# Reading a nanobody interface, one mutation at a time

The target is a transcriptional regulator of the AraC family from an unclassified Paenibacillus; the chain shown may be one domain of it. Proteins of this family typically control genes by binding DNA.

Target sequence: MLATVYLSELEQQNERNTIYKVIQYVDREFRNKLKLQDLARQFHINSTYLGQLFRKQTGQGFSEYLNAKRIEEAKSLLKRTQLKISDIAVQVGFSNTDYFIDKFKLIVGVVPSVYKNENKNH

The binder is a nanobody, a single antibody domain that makes most of its contacts through three loops, CDR1, CDR2 and CDR3.

Starting binder sequence: QVKLQQSGGGLVQPGGSLRLSCAASESISGNVLLGWYRQAPGNQRELVATINSDGDISYADSVKGRFTISRDNAKNTVYLQMNNLEPGDTAVYYCNLIRLLGGDEFNNYWGQGTQVTVSS

This is the structural model for those sequences.
Amino acid sequence: MLATVYLSELEQQNERNTIYKVIQYVDREFRNKLKLQDLARQFHINSTYLGQLFRKQTGQGFSEYLNAKRIEEAKSLLKRTQLKISDIAVQVGFSNTDYFIDKFKLIVGVVPSVYKNENKNH
Amino acid sequence: QVKLQQSGGGLVQPGGSLRLSCAASESISGNVLLGWYRQAPGNQRELVATINSDGDISYADSVKGRFTISRDNAKNTVYLQMNNLEPGDTAVYYCNLIRLLGGDEFNNYWGQGTQVTVSS
């Protein structure tokens, strides 16, 4: 009983340590190309399991979390620079501008060009 | 992998100038986006300047008119000329190369960082 409970607690602590390191890595490296399979290999963990831990810890799937980080940076670039929309997409880690526009609208509620113009009018 | 070797930083007084260099181990011709970022202590890394493969240049509003990004494809080098430096420009500066590979694929490379300190 106690040994089984102790081992379960150690396993949960190890899982929290691993997923925290992965999240910190994603938060730092979101501009780079990141794939769940590559992260799983880097952190020596099964990719399906890592996806489950990511959702458990963040409340979001890996792609949703990554897109949200990239879109928050894109909002900042729209406020603070005169970069083209296509250059912003690449700078924040999207290789496809149309995909970036779709995700920006999904998360923010308006397309990047509208968001940029609304902020400039203020 | 592409290696980006930076040089040119240092200590300078307000109003001074510095030129940063970033030499790539591979060609910077072709479908690339080149840029400079900076990070002050306790802050997030922020974009300073970019130049794309078409020659379009963009600057952060905070440096526009004072900084100039340029490139020399023959030397595989990107530059940042920084004029009229202010204490707020103090940061570690990173050069960045994004190589677009087609098919929604890209590689993103970073230099080692160069300290720029503006103080009286």

Numbering is sequential along each chain. The site on the target combines helix surfaces, including Leu77, Arg80, Asp87, Val90 and Gln91, with the loops at Arg31 to Lys33, Thr81 to Lys84 and Gly93 to Asn96. It is rich in positive charge, with a small nonpolar patch around Val90 and another at Leu77 and Leu83.

In the starting design, the binder's CDR1 residue Leu33 and CDR3 residues Ile98 and Leu100 lie against the target's Val90. Further along CDR3, Asp104, Glu105, Phe106 and Asn108 meet the target's two loops at 31 to 33 and 93 to 96. CDR2 sits over Leu83 and Lys84.

Every structure and every binding outcome here comes from computation, not from an experiment. Each variant is compared with the baseline, meaning the best design so far.

## Phe106Tyr

What does Phe106Tyr do to the strength of the complex? Phe106 is in the binder's CDR3, where its ring rests against the target's Gly93 and Ser95. The mutation keeps the ring and adds a hydroxyl.

Result: It is predicted to weaken the complex, by a large margin, so Phe106 stays. The model gives no reliable placement for the variant, so there are no new contacts to read. One possible reason is that the added polar group is poorly accommodated here, but the contacts cannot confirm it.

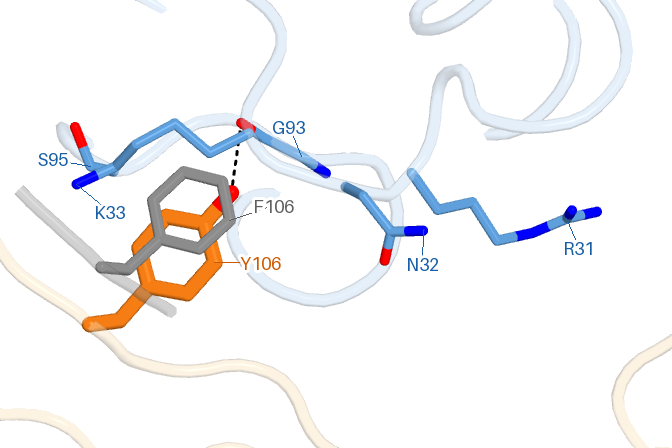
Close-up of Phe106Tyr, with the old side chain gray, the new one orange and target residues Arg31, Asn32, Lys33, Gly93 and Ser95 blue. In every panel, a dashed line is a polar contact in that particular model; the discussion ignores those that don't recur across predictions.

## Asp104Glu

Tell me what Asp104Glu does to affinity for the target. Asp104, also in CDR3, hydrogen-bonds through its backbone to the target's Ser95, while its side chain hydrogen-bonds to Asn96 and packs against it. Glutamate carries the same charge on a chain one carbon longer.

Result: It lowers the predicted affinity, and the baseline keeps Asp104. Again the variant has no trustworthy modelled pose. Since the charge is unchanged, the extra length is the likelier problem: the short aspartate may simply fit better beside Asn96.

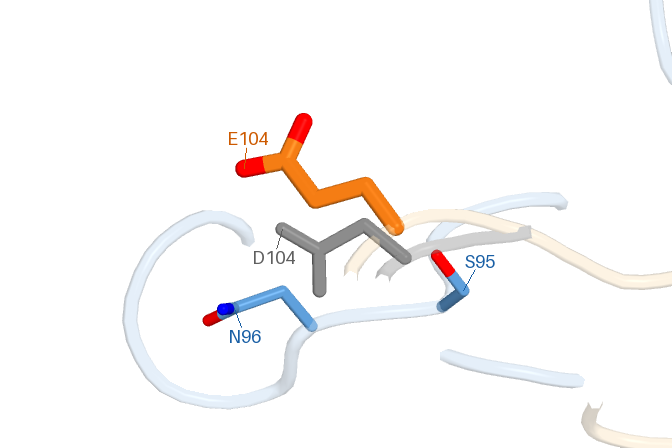
Close-up of Asp104Glu beside target residues Ser95 and Asn96.

## Ser58Thr

Would ordering Ser58Thr give a better binder than the baseline? Ser58 is in CDR2 and touches the target's Leu83. Threonine keeps the hydroxyl and adds a methyl group.

Result: No, an equivalent binder is predicted, and the baseline keeps Ser58. Thr58 still touches Leu83 and now also reaches the target's Gln82. The methyl group is small, so the extra contact is probably too minor to matter.

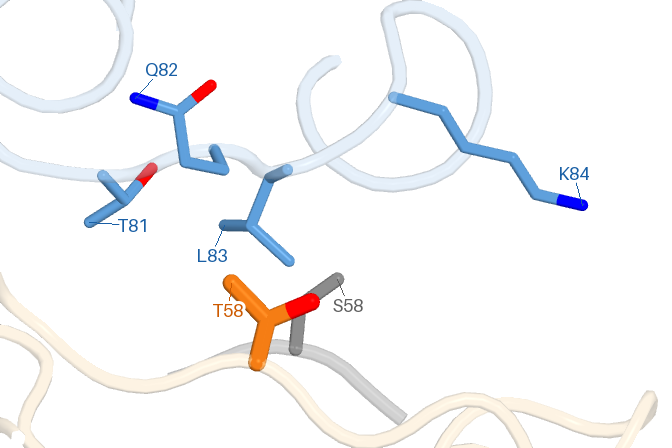
Close-up of Ser58Thr with target residues Thr81, Gln82, Leu83 and Lys84.

## Leu33Pro

What does Leu33Pro do to the strength of the complex? Leu33 is the CDR1 residue that covers the target's Val90 and Gln91. Proline is also nonpolar, but it is more compact and its ring restricts the backbone.

Result: It is expected to weaken the complex severely, so Leu33 remains. No dependable pose comes out of the modelling. Proline probably costs the loop both reach and freedom to adopt its shape, though without a pose this remains an inference.

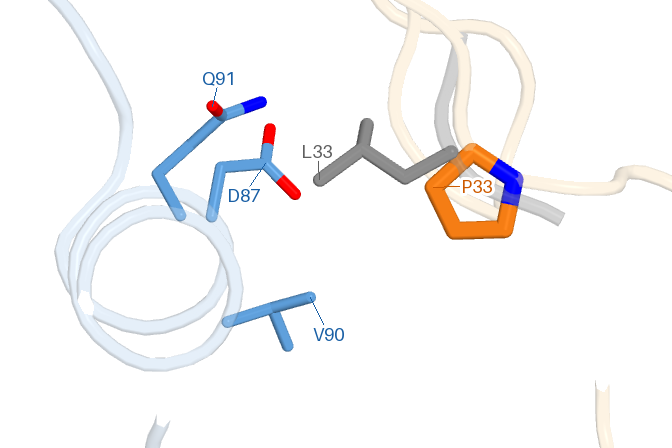
Close-up of Leu33Pro, the variant laid onto the earlier design's pose, with target residues Asp87, Val90 and Gln91.

## Glu105Phe

Tell me what Glu105Phe does to affinity for the target. Glu105 in CDR3 forms a salt bridge with the target's Lys33. The mutation replaces a negative charge with a nonpolar aromatic ring.

Result: It lowers the predicted affinity, and Glu105 is kept. The variant's pose is too uncertain to interpret. The likely cause is the lost charge, because phenylalanine cannot form a salt bridge with lysine.

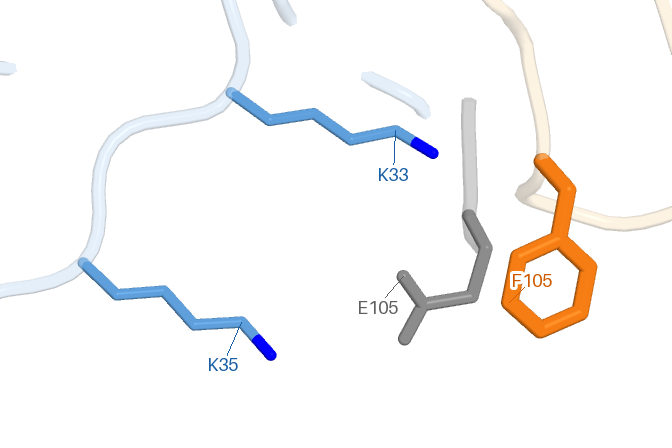
Close-up of Glu105Phe with target residues Lys33 and Lys35.

## Glu105Asp

Would ordering Glu105Asp give a better binder than the baseline? The starting point is the same salt bridge between the binder's Glu105 and the target's Lys33. This time the negative charge stays and the side chain loses one carbon.

Result: Yes, a better binder is predicted, and Asp105 joins the baseline. Asp105 keeps the salt bridge with Lys33. Nearby, the binder's Ile98 now packs against the target's Gln91, and the backbone of Phe106 hydrogen-bonds to Lys33. The shorter acid may let CDR3 settle closer to the target while preserving the charge pairing.

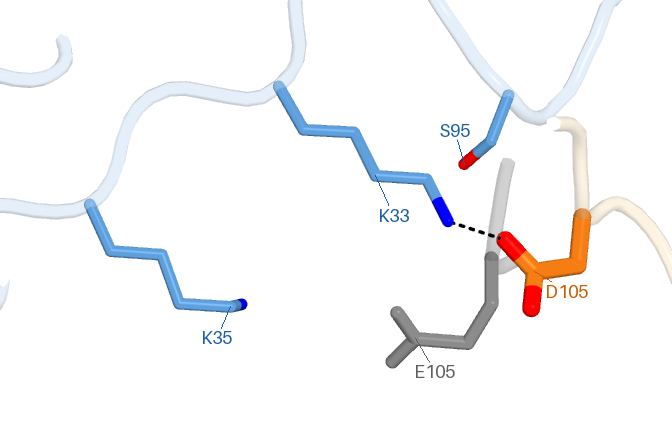
Close-up of Glu105Asp with target residues Lys33, Lys35 and Ser95.

## Leu33Glu

What does Leu33Glu do to the strength of the complex? In the current baseline, the binder's Leu33 lies against the target's Gln91, close to Val90 and Asp87. The mutation puts a negative charge in place of a nonpolar side chain.

Result: A much weaker complex is predicted, and Leu33 stays. The modelling does not settle on a pose for the variant. An acid is a poor match for nonpolar Val90, and it would probably also be repelled by the like charge of Asp87.

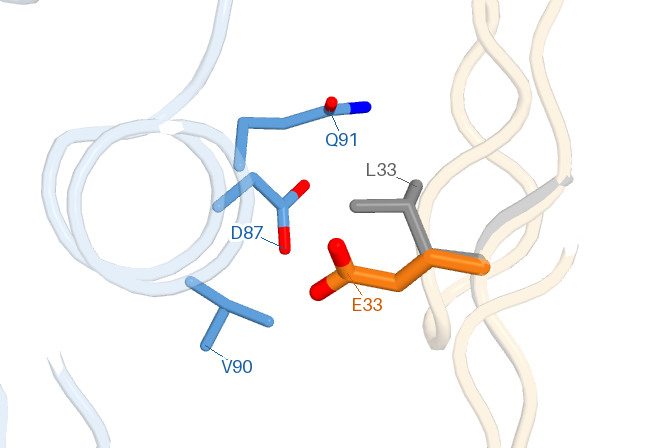
Close-up of Leu33Glu, the variant laid onto the earlier design's pose, with target residues Asp87, Val90 and Gln91.

## Phe106Tyr, with Asp105 in place

Tell me what Phe106Tyr does to affinity for the target now that the baseline carries Asp105. Phe106 packs against the target's Gly93 and Ser95, and its backbone hydrogen-bonds to Lys33.

Result: It lowers the predicted affinity, so Phe106 stays. This time there is a pose to inspect, and it looks richer: Tyr106 keeps the backbone bond to Lys33, its side chain hydrogen-bonds to the backbone of Lys33 and Gly93, and it packs on Lys33, Gly93 and Ser95. Elsewhere, the binder's Asp104 no longer packs on the target's Asn96. That loss may contribute, but the contacts at Tyr106 itself do not explain the result.

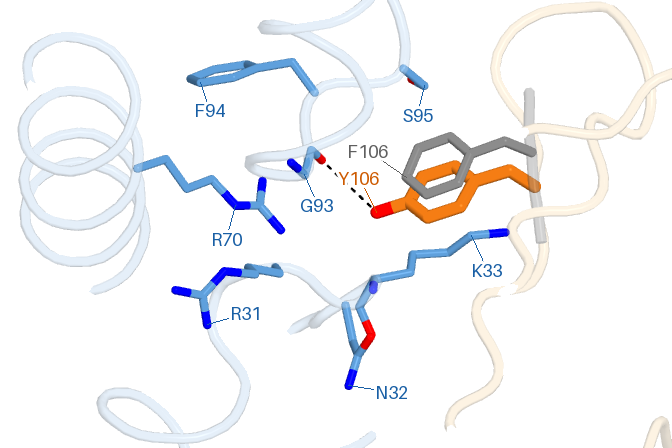
Close-up of Phe106Tyr with target residues Arg31, Asn32, Lys33, Arg70, Gly93, Phe94 and Ser95.

## Asn108Arg

Would ordering Asn108Arg give a better binder than the baseline? Asn108, near the end of CDR3, uses its side chain to hydrogen-bond to the backbone of the target's Arg31 and to Asn32. Arginine is much longer and positively charged.

Result: Yes, a far better binder is predicted, and Arg108 is carried forward. Its side chain hydrogen-bonds to the backbone of Arg31, Val90 and Gln91, and packs on Arg31 and Gln91. The binder's Leu33 gives up its contact with Gln91. The likely gain is reach: a long side chain rich in hydrogen-bonding groups can link the 31 loop to the helix holding Val90 and Gln91.

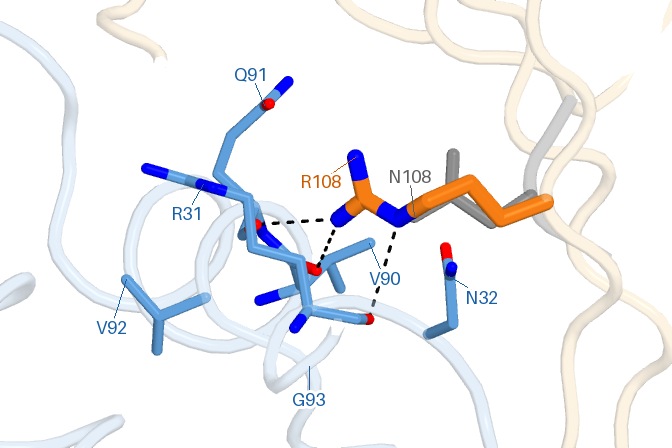
Close-up of Asn108Arg with target residues Arg31, Asn32, Val90, Gln91, Val92 and Gly93.

## Asp104Gly

What does Asp104Gly do to the strength of the complex? The binder's Asp104 still has its backbone hydrogen bond to the target's Ser95 and its side-chain contacts with Asn96. Glycine removes the side chain altogether.

Result: It is predicted to weaken the complex, and Asp104 stays. Gly104 makes only marginal contact with Ser95 and Asn96. In CDR2, Asn52 loses its contacts with the target's Asp87, and Asp54 loses a salt bridge with Lys84, while Phe106 gains packing on Val90. The plainest reading is that glycine has no side chain with which to hold Asn96.

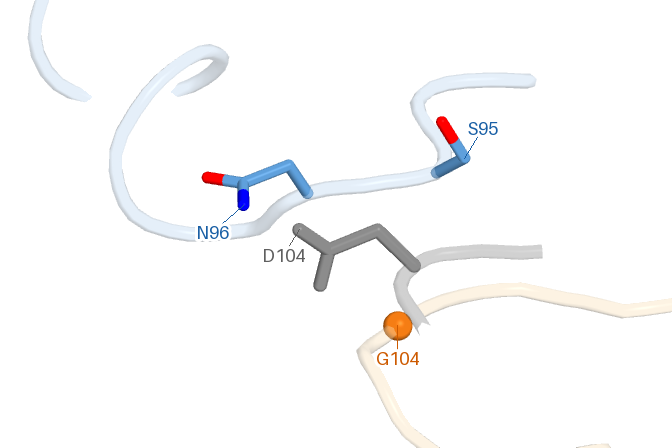
Close-up of Asp104Gly with target residues Ser95 and Asn96.

## Leu100Trp

Tell me what Leu100Trp does to affinity for the target. Leu100 in CDR3 packs on the target's Val90. Tryptophan is also largely nonpolar but far bulkier.

Result: It lowers the predicted affinity by a large margin, so Leu100 stays. Trp100 still packs on Val90, and the binder's Leu33 and Phe106 gain contacts with Gln91 and Val90. In CDR2, however, Thr50 loses a hydrogen bond to Gln91, Asn52 loses packing on Asp87, and Asp54 loses its salt bridge with Lys84. The larger ring system may be shifting the binder away from these partners.

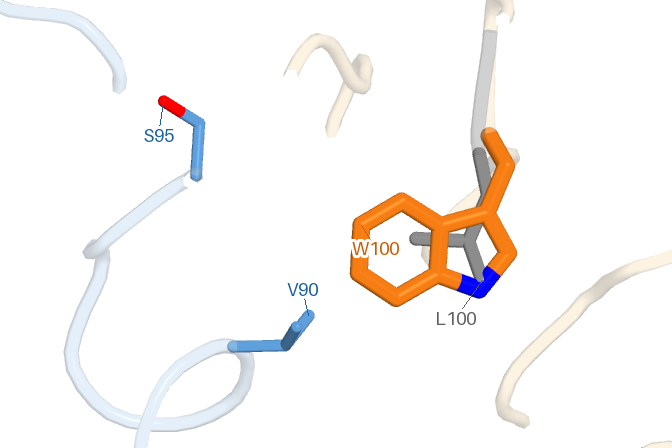
Close-up of Leu100Trp with target residues Val90 and Ser95.

## Asp104Pro

Would ordering Asp104Pro give a better binder than the baseline? Asp104 offers the same contacts with the target's Ser95 and Asn96 as before. Proline swaps its acid for a compact nonpolar ring.

Result: No, a far worse binder is predicted, and Asp104 remains. The backbone hydrogen bond to Ser95 survives, but the contacts with Asn96 disappear. The binder also loses Thr50's hydrogen bond to Gln91, Asn52's packing on Asp87 and Asn107's hydrogen bond to Lys33, while Leu33 gains packing on Gln91. Proline's side chain cannot hydrogen-bond to Asn96, which probably accounts for part of the drop.

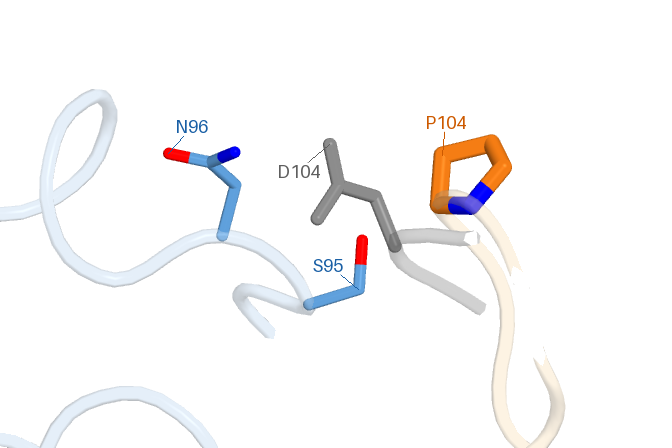
Close-up of Asp104Pro with target residues Ser95 and Asn96.

## Leu33Tyr

What does Leu33Tyr do to the strength of the complex? With Arg108 present, the binder's Leu33 packs on the target's Asp87 and Val90. Tyrosine brings a larger aromatic ring and a hydroxyl.

Result: It is predicted to strengthen the complex, and Tyr33 enters the baseline. Tyr33 keeps both packing contacts and adds a hydrogen bond to Asp87, although Ile98 loses its packing on Gln91 and Leu100 its packing on Val90. Tyrosine probably suits this mixed spot because its ring can cover Val90 while its hydroxyl pairs with the acid.

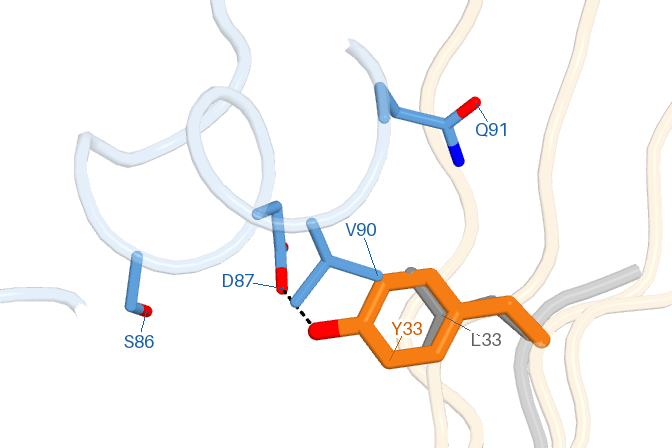
Close-up of Leu33Tyr with target residues Ser86, Asp87, Val90 and Gln91.

## Phe106Trp

Tell me what Phe106Trp does to affinity for the target. In the baseline with Tyr33, Phe106 packs on the target's Asn32, Lys33, Gly93 and Ser95, and its backbone hydrogen-bonds to Lys33. The mutation exchanges one aromatic side chain for a larger one.

Result: It leaves the predicted affinity about unchanged, and the baseline keeps Phe106. Trp106 reproduces the same set of contacts, which fits the even outcome. The extra size appears to be tolerated without being useful.

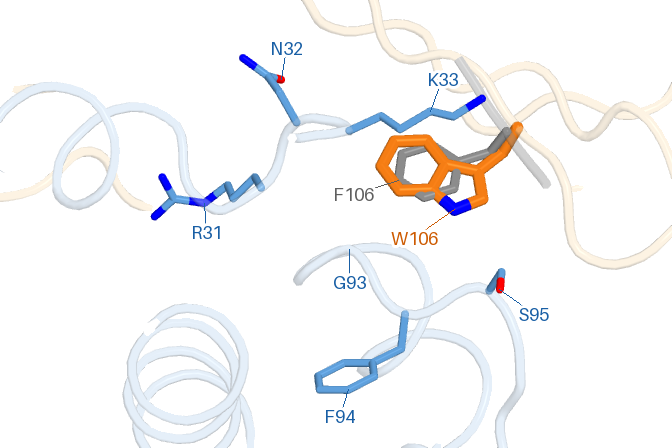
Close-up of Phe106Trp with target residues Arg31, Asn32, Lys33, Gly93, Phe94 and Ser95.

## Phe106Gln

Would ordering Phe106Gln give a better binder than the baseline? The old contacts are those just described: packing on four target residues and a backbone bond to Lys33. Glutamine replaces the ring with a flexible polar chain.

Result: No, an equivalent binder is predicted, so Phe106 stays. Gln106 packs only on Gly93, but its side chain hydrogen-bonds to Ser95 and to the backbone of Phe94, and its own backbone bonds to Ser95. Ile98 and Leu100 regain packing on Gln91 and Val90. New polar contacts probably make up for the lost packing.

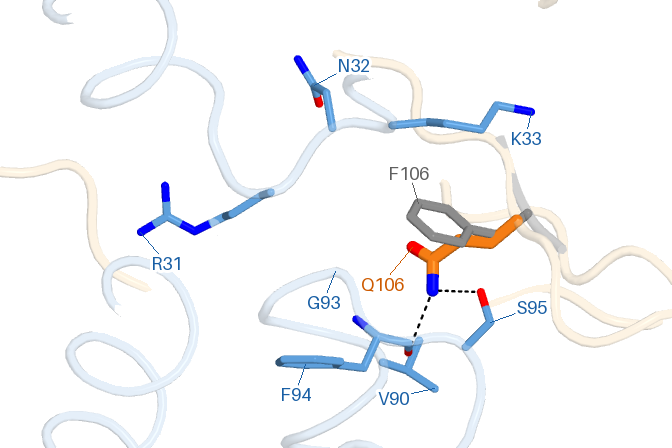
Close-up of Phe106Gln with target residues Arg31, Asn32, Lys33, Val90, Gly93, Phe94 and Ser95.

## The best design

The overall best design carries Leu33Tyr, Glu105Asp and Asn108Arg. It is predicted to bind far better than the starting design, and its modelled interface is confident.

Final binder sequence: QVKLQQSGGGLVQPGGSLRLSCAASESISGNVYLGWYRQAPGNQRELVATINSDGDISYADSVKGRFTISRDNAKNTVYLQMNNLEPGDTAVYYCNLIRLLGGDDFNRYWGQGTQVTVSS

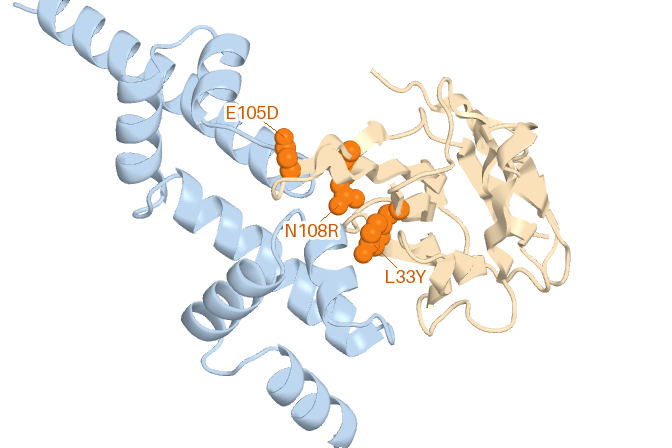
The whole final complex, target pale blue and binder pale orange, with the side chains that differ from the start shown as orange spheres.

## What this target wants from a binder

The predictions favor a CDR3 that matches the target's charged and polar loops. Position 105 needs a negative charge facing Lys33, and the shorter aspartate is preferred to glutamate. Position 104 favors aspartate specifically: glutamate, glycine and proline all fare worse, so both its acid group and its length seem to count beside Asn96. At position 108, long, hydrogen-bonding arginine gives the largest predicted gain, reaching the backbone of Arg31, Val90 and Gln91.

Position 33 calls for a side chain that covers Val90 and can also satisfy Asp87. Tyrosine does both, leucine only packs, and proline and glutamate are best avoided. At position 100, leucine is favored over bulky tryptophan.

Position 106 is more forgiving, but not predictably so. Phenylalanine, tryptophan and glutamine come out level in the latest baseline, while tyrosine does worse in both earlier ones, for reasons the contacts leave open. Position 58 accepts serine or threonine equally. A broader caution follows from tyrosine at 106: more contacts at one residue do not guarantee a stronger predicted complex, so the rest of the interface needs checking too.